# A two-helix minibinder against deoxycytidylate deaminase

Our starting design is a 66-residue minibinder that lays two helices against deoxycytidylate deaminase from Emalynvirus. Every structure and every effect on binding here is a computed prediction, a presumably reasonable guess that nobody has measured.

The target: MQESSEDYAMTRPDRDSWLMDMARLVAQRSTCSRLHVGAIAVRGGQILSAGYNGAPSGLPHCVHTGDEPCRSSVHAEVNVIASAAKYGVSLLGASVYVTDSPCPACAGLLINAGIAELSYDRLYRDTTGLYWLQEAGVETQWLGSERNR

The starting design: SRSEEEREREREELYEEFLEAIKKALDKFFEARDSGDPPDPLDYFNREFQKAFEDFERRYFERRNS

In silico complex, binder last:
């Protein structure tokens, strides 16, 4: 907890901070008009995978009108897993940084992919996914609370 | 101290440059899905990330001395 009031100036960011900033940069690539989600998976000093929510590769981008949920967009977490599979990279023991906490379906996939840790910025309304991760022994960390105070 | 404040602003600028380099590398990684070239875009991304990070660290510590 860094509540020092003496120093607004940027200090050297810790590892969690710049990895979450990287996830935010990934999210900027999302073409979804309602929500931009980005995620990365890391282990040691290596980025294992990255993904953002969007239409499957080679298909038309999502188009939304009104308040309808996006039905053709693949979630960022799913794309992290799919990209890892495509390039033959295991996520066993990985740390995942995601801009929004995972829904239950994504949490289940991350558990079965064998991730060790998940860090998130914004809390998704349905907290069931975080609960499943915690019950499965995955460490979870909220990185956004200090910034939102 | 005013010189300390100037150094802090310079460090912020260095971090922004680091993030911009990362963004460019991410753009290349995701563009590779459309072309299929290079064959290992994660390896390319990790090399670019490492170069950007090392450059940031070197310049960060140099600015502490100026």
């Amino acid at each position: 907890m860094q509540e020092s009031s003496e120093d607004y100036a940027m200090t050297r960011p810790d590892r969690d901070s710049w990895l979450m900033d990287m996830a935010r940069l990934v999210a900027q690539r999302s073409t979804c008009s309602r929500l931009h989600v980005g995620a990365i998976a890391v282990r040691g000093g290596q980025i294992l995978s990255a993904g953002y929510n969007g239409a499957p590769s080679g298909l038309p981008h999502c188009v939304h009108t009104g308040d309808e949920p996006c039905r053709s967009s693949v979630h960022a977490e799913v794309n992290v897993i799919a990209s890892a599979a495509k390039y033959g990279v295991s996520l066993l023991g990985a740390s995942v940084y995601v801009t929004d906490s995972p829904c239950p379906a994504c949490a289940g996939l991350l558990i079965n992919a064998g991730i060790a840790e998940l860090s998130y910025d914004r809390l998704y309304r349905d907290t069931t996914g975080l609960y499943w991760l915690q019950e499965a022994g995955v460490e979870t960390q909220w990185l956004g609370s200090e910034r939102n105070r | 101290s005013r010189s300390e404040e100037e150094r802090e602003r310079e460090r912020e600028e260095l971090y922004e440059e680091f993030l911009e380099a990362i963004k460019k590398a991410l753009d290349k990684f995701f563009e590779a899905r459309d072309s299929g070239d290079p064959p290992d875009p994660l390896d390319y991304f990790n090399r670019e990330f490492q170069k950007a990070f090392e450059d940031f660290e070197r310049r960060y510590f140099e600015r502490r001395n100026s």

The binder's first helix runs along a target helix bearing W18, D21, M22, L25, V26 and R29. Its second helix reaches from the target's Y87, past the strand around I47, to the loop at R12. Each mutant we look at is built on the best design so far and compared with it.

## L19F

The binder's L19 rests on the target's D21 and L25. With phenylalanine here, predicted affinity decreases. The ring adds target M22, while binder F61 loses target R12, so the extra bulk may shift how the binder sits.

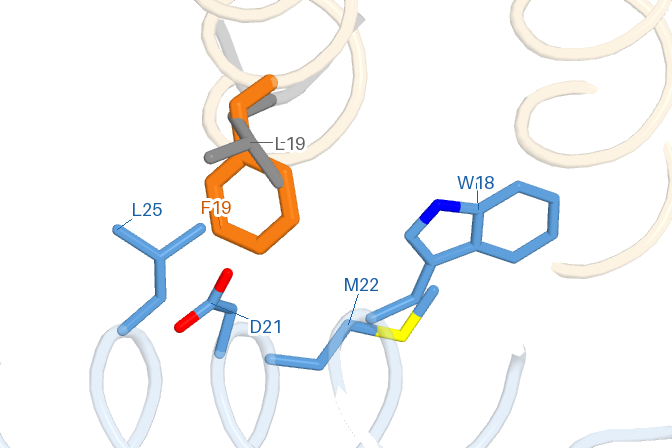
L19F beside target W18, D21, M22 and L25, with the old side chain in gray, the new one in orange and target residues in blue. These views use one predicted model apiece and draw its polar contacts as dashes; only those that persist from model to model count as bonds in the text.

## F30Y

Binder F30 nestles among the target's V26, R29, A50, G51 and Y52. Tyrosine is predicted to weaken binding greatly. The complex can no longer be placed with confidence; perhaps the site has no room or partner for a hydroxyl.

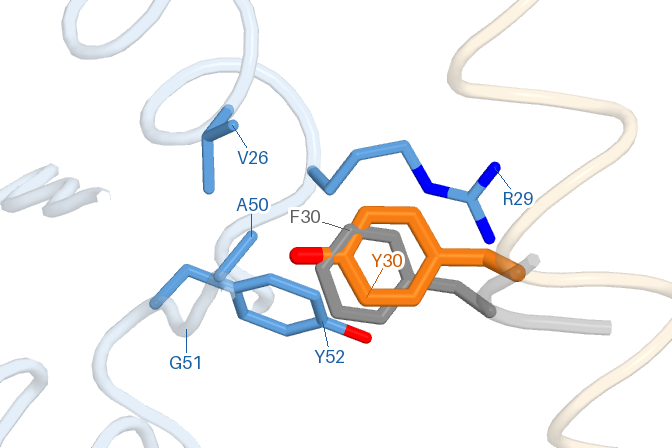
F30Y with target V26, R29, A50, G51 and Y52.

## F30E

Now glutamate replaces the same ring, next to target R29. The predicted loss is large, and no reliable arrangement emerges. A nearby positive charge apparently cannot repay the cost of burying a carboxylate and losing the ring.

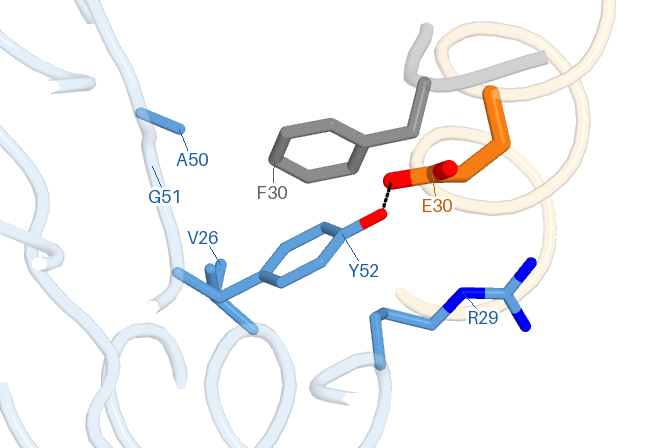
F30E among target V26, R29, A50, G51 and Y52.

## N46L

Binder N46 lies against target Q46 and I47 and hydrogen-bonds to the I47 backbone. With leucine, predicted affinity decreases sharply. The docking becomes uncertain, plausibly because leucine, though similar in size, cannot satisfy that backbone group.

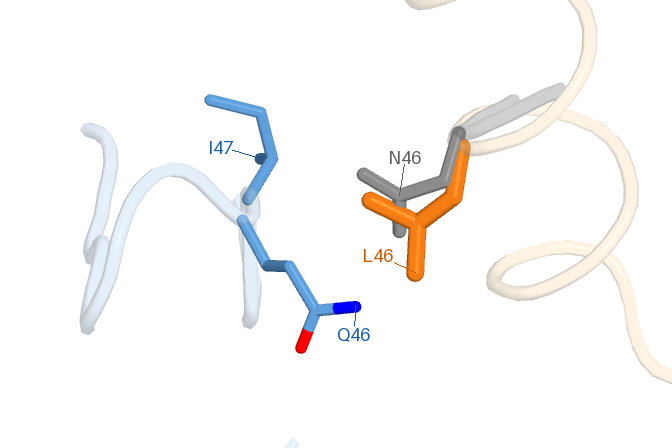
N46L with target Q46 and I47.

## E31R

Binder E31 has no lasting contact with the target. Reversing its charge leaves predicted affinity about the same. The arginine finds no steady partner either, and although binder D34 gains a hydrogen bond to target S57, we keep the starting design.

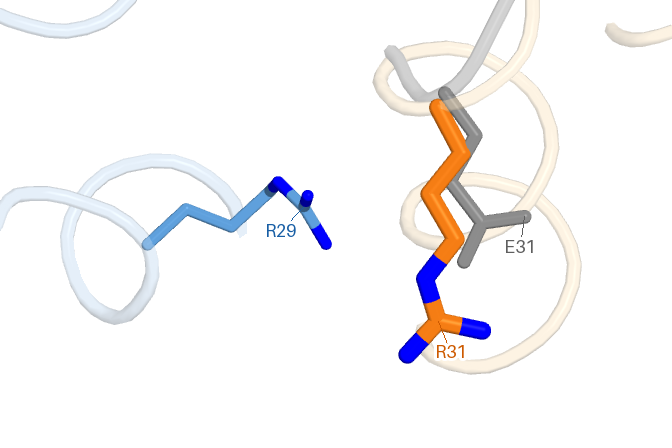
E31R shown with target R29.

## F56Y

Binder F56 only grazes target P13. Tyrosine is predicted to strengthen binding, and this mutant becomes the best design so far. The new ring leans on target R12; a hydroxyl probably suits this polar edge of the interface.

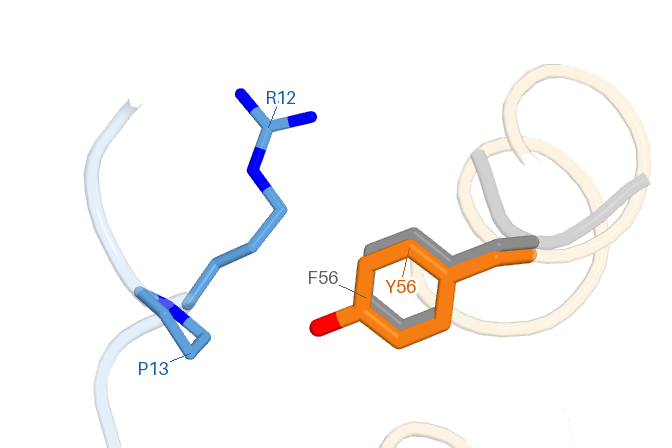
F56Y beside target R12 and P13.

## F18W + L42M + F49Y

Binder F18 touches target W18, L42 touches target L48 and Y87, and F49 touches target W18 and M22. Together these changes are predicted to diminish binding greatly.

The new tryptophan keeps its partner, M42 trades Y87 for I47 and S49, and Y49 adds I47 and a hydrogen bond to target W18. Crowding is possible, but the contacts neither explain the result nor single out a change.

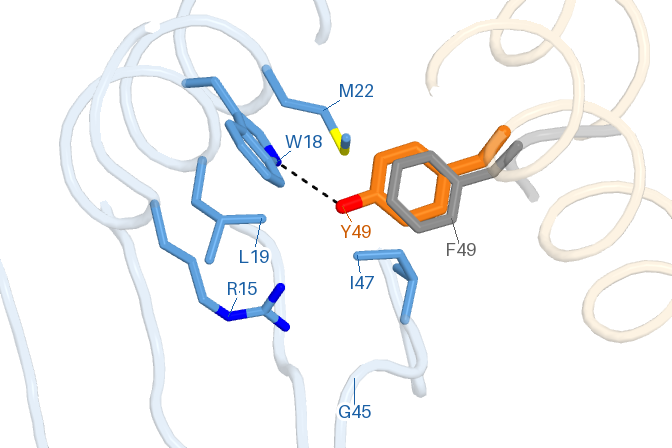
F49Y with target R15, W18, L19, M22, G45 and I47.

## Y60W

Binder Y60 lies along target R12. Tryptophan makes little difference to predicted affinity, so tyrosine stays. The larger ring keeps R12 and adds target T11, suggesting spare room but little to gain by filling it.

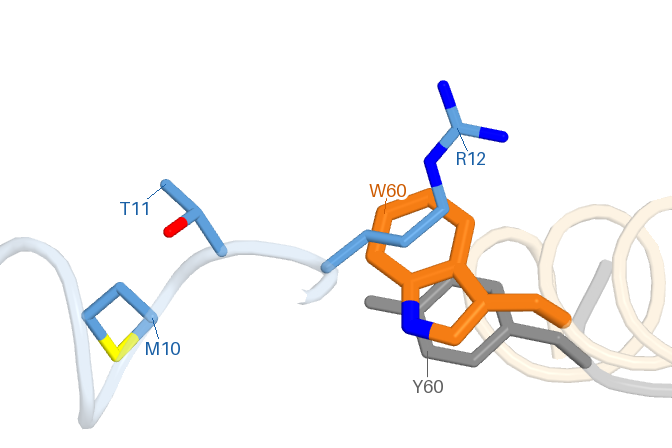
Y60W near target M10, T11 and R12.

## F18L

We return to binder F18, which meets target W18. Leucine brings a predicted loss. It makes no steady contact, probably because it is too short to reach the tryptophan.

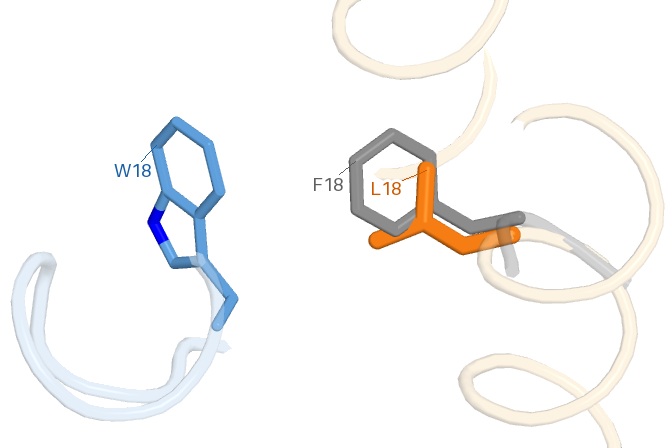
F18L opposite target W18.

## L19M + F29M + F53E

Binder L19 contacts target D21 and L25, F29 brushes target A50 and S83, and F53 sits on target W18. Predicted affinity holds roughly steady, and the changes are not kept.

M19 retains leucine's partners, M29 remains marginal, and E53 adds a salt bridge to target R15 while still touching W18. Binder R33 gains hydrogen bonds, but binder Y15 and F30 lose target P13 and G51 respectively. Gains and losses may cancel.

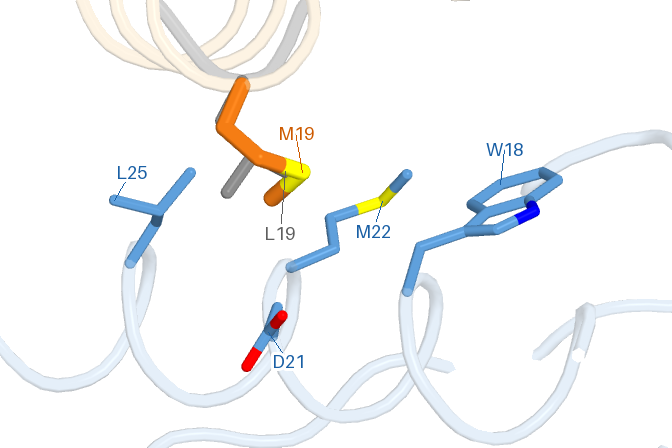
L19M with target W18, D21, M22 and L25.

## Y15F + F30L + D34A

Binder Y15 lies against target P13, W18 and D21, hydrogen-bonding to D21. F30 occupies its site by target V26 and Y52, and D34 skims target Y52 and S57. This combination gives a large predicted loss.

No dependable complex results. Losing either the Y15 hydroxyl or the F30 ring could be responsible, but we cannot separate the changes.

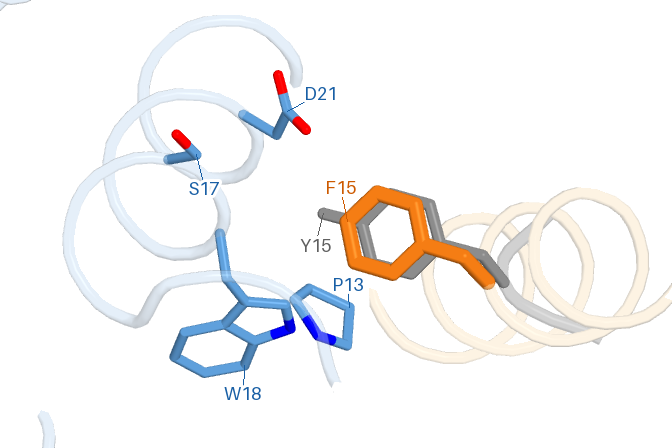
Y15F near target P13, S17, W18 and D21.

## R7L + L19A + Y60F

Binder R7 has no steady partner, L19 meets target D21 and L25, and Y60 meets target R12. Predicted affinity decreases steeply, leaving the binder's placement unclear. Alanine may open a gap over L25, though the other changes could contribute.

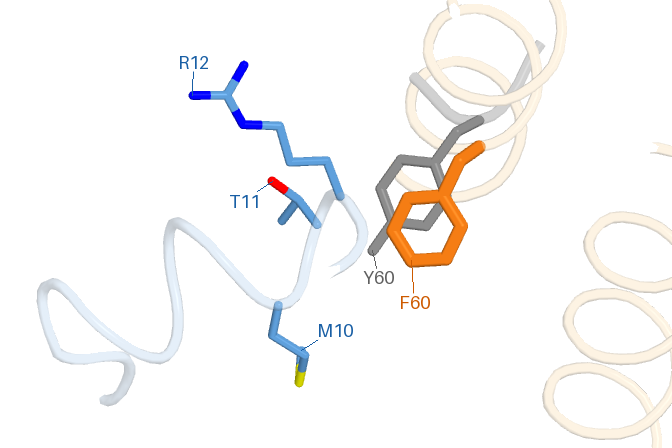
Y60F beside target M10, T11 and R12.

## L19F + D34E + P41N

Here L19, over target D21 and L25, changes along with binder D34, just within reach of target Y52 and S57, and P41, which rests on target Y87. The mutant is predicted to weaken binding substantially.

F19 spreads onto target W18 and M22, and E34 forms a salt bridge with target R29 and a hydrogen bond with Y52, but N41 lets go of Y87. L19F was already unfavorable alone, and losing the proline's contact may add to the cost.

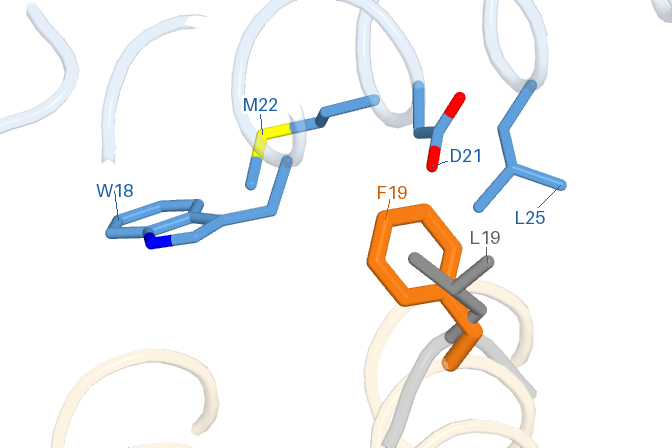
L19F against target W18, D21, M22 and L25.

## Y15E

This time binder Y15, with its contacts to target P13, W18 and D21, changes alone. Glutamate is predicted to diminish binding severely.

It hardly reaches W18, and binder E57 loses its salt bridge to target R12. The likely problem is twofold: the ring is gone, and a negative charge replaces the hydrogen-bond donor beside an aspartate.

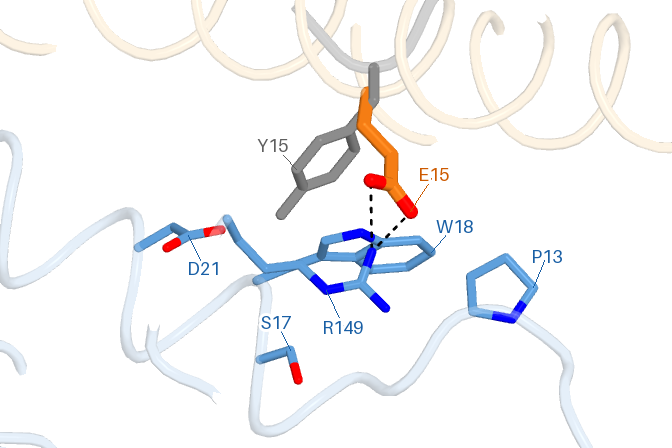
Y15E with target P13, S17, W18, D21 and R149.

## L19K + L26A + F49Y

All of these binder residues lie on the same target helix: L19 on D21 and L25, L26 on L25 and V26, and F49 on W18 and M22. We see a large predicted loss.

The model settles on no trustworthy arrangement. Each change makes a hydrophobic side chain smaller or more polar, so any could contribute.

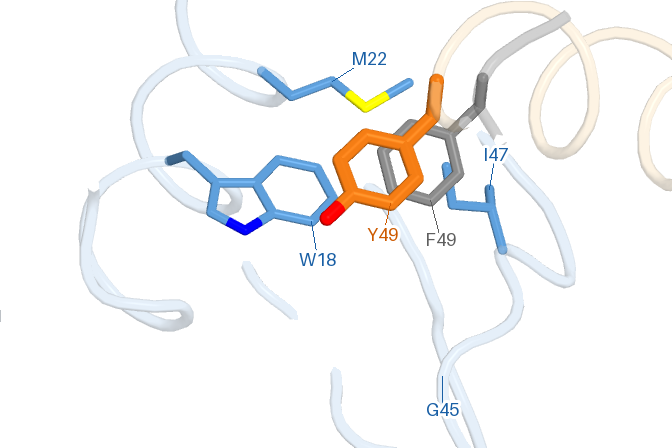
F49Y beside target W18, M22, G45 and I47.

## E8D + R11M + F30L

Binder E8 and R11 make no stable contacts in the best design so far, while F30 touches target V26, R29 and A50 through Y52. Predicted affinity decreases greatly, and the binding geometry is uncertain. F30L is the natural suspect, given the other replacements there, although it is not tested alone.

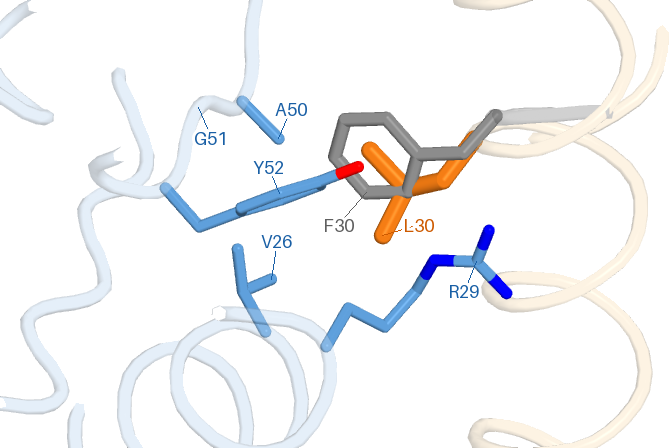
F30L among target V26, R29, A50, G51 and Y52.

## I22S + F45L + F53W

Binder I22 touches target M22 and L25, F45 touches target M22 and I47, and F53 touches target W18. The combination is predicted to boost binding and becomes the best design so far.

S22 keeps only M22, L45 keeps only I47, and W53 stays on W18. Around them, binder F18 gains target M22, K23 gains Q28 and F49 gains I47, while L19 loses D21. Smaller side chains may let their neighbors settle closer, but the credit belongs to the set.

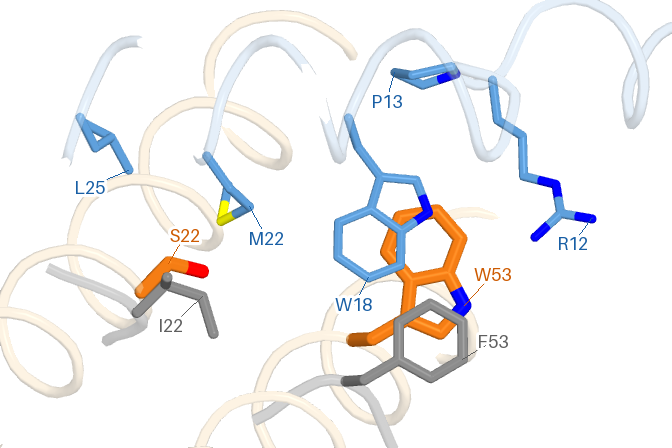
I22S and F53W with target R12, P13, W18, M22 and L25.

## Y15I + K23A + Y56F

Binder Y15 contacts target P13, W18 and D21, K23 lies on target L25 and Q28, and Y56 now rests on target P13. The result is a large predicted loss.

I15 keeps only W18, A23 keeps only L25, and F56 adds W18; binder F18 and L19 lose target M22 and L25 respectively. Losing the hydrogen bond to D21 and undoing F56Y are both plausible causes.

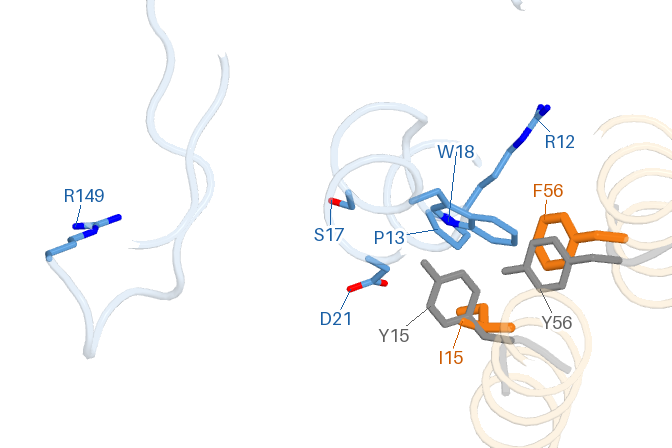
Y15I and Y56F with target R12, P13, S17, W18, D21 and R149.

## What this target wants

The best design overall carries I22S + F45L + F53W + F56Y. Its interface is modelled confidently, and its predicted affinity exceeds that of the starting design.

Its sequence: SRSEEEREREREELYEEFLEASKKALDKFFEARDSGDPPDPLDYLNREFQKAWEDYERRYFERRNS

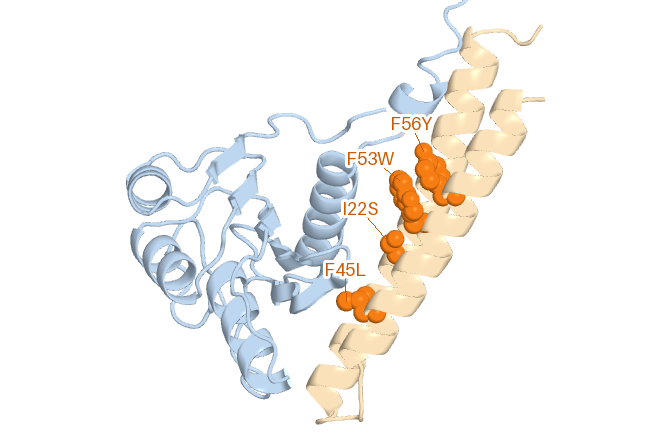
The final complex, with the target in pale blue, the binder in pale orange and side chains that differ from the start as orange spheres.

The predictions favor keeping the binder's F30 in its site by target V26 and Y52, N46 on the I47 backbone, and Y15 on W18 and D21. Between these anchors, they favor closely fitted hydrophobic side chains: an aromatic ring at binder position 18, leucine rather than phenylalanine at 19, and, on less direct evidence, L26 and F49. The smaller S22 and L45 are favored together with W53.

Toward the edges, the modelled interface uses tyrosine at binder position 56, tyrosine or tryptophan at 60, and salt bridges from D27 and E57 to the target's R29 and R12.

The predictions argue against a hydroxyl or negative charge at binder position 30, an acid at 15, and a purely hydrophobic side chain at 46. They also warn against chasing contacts for their own sake, since several mutants form new hydrogen bonds or salt bridges with no predicted gain.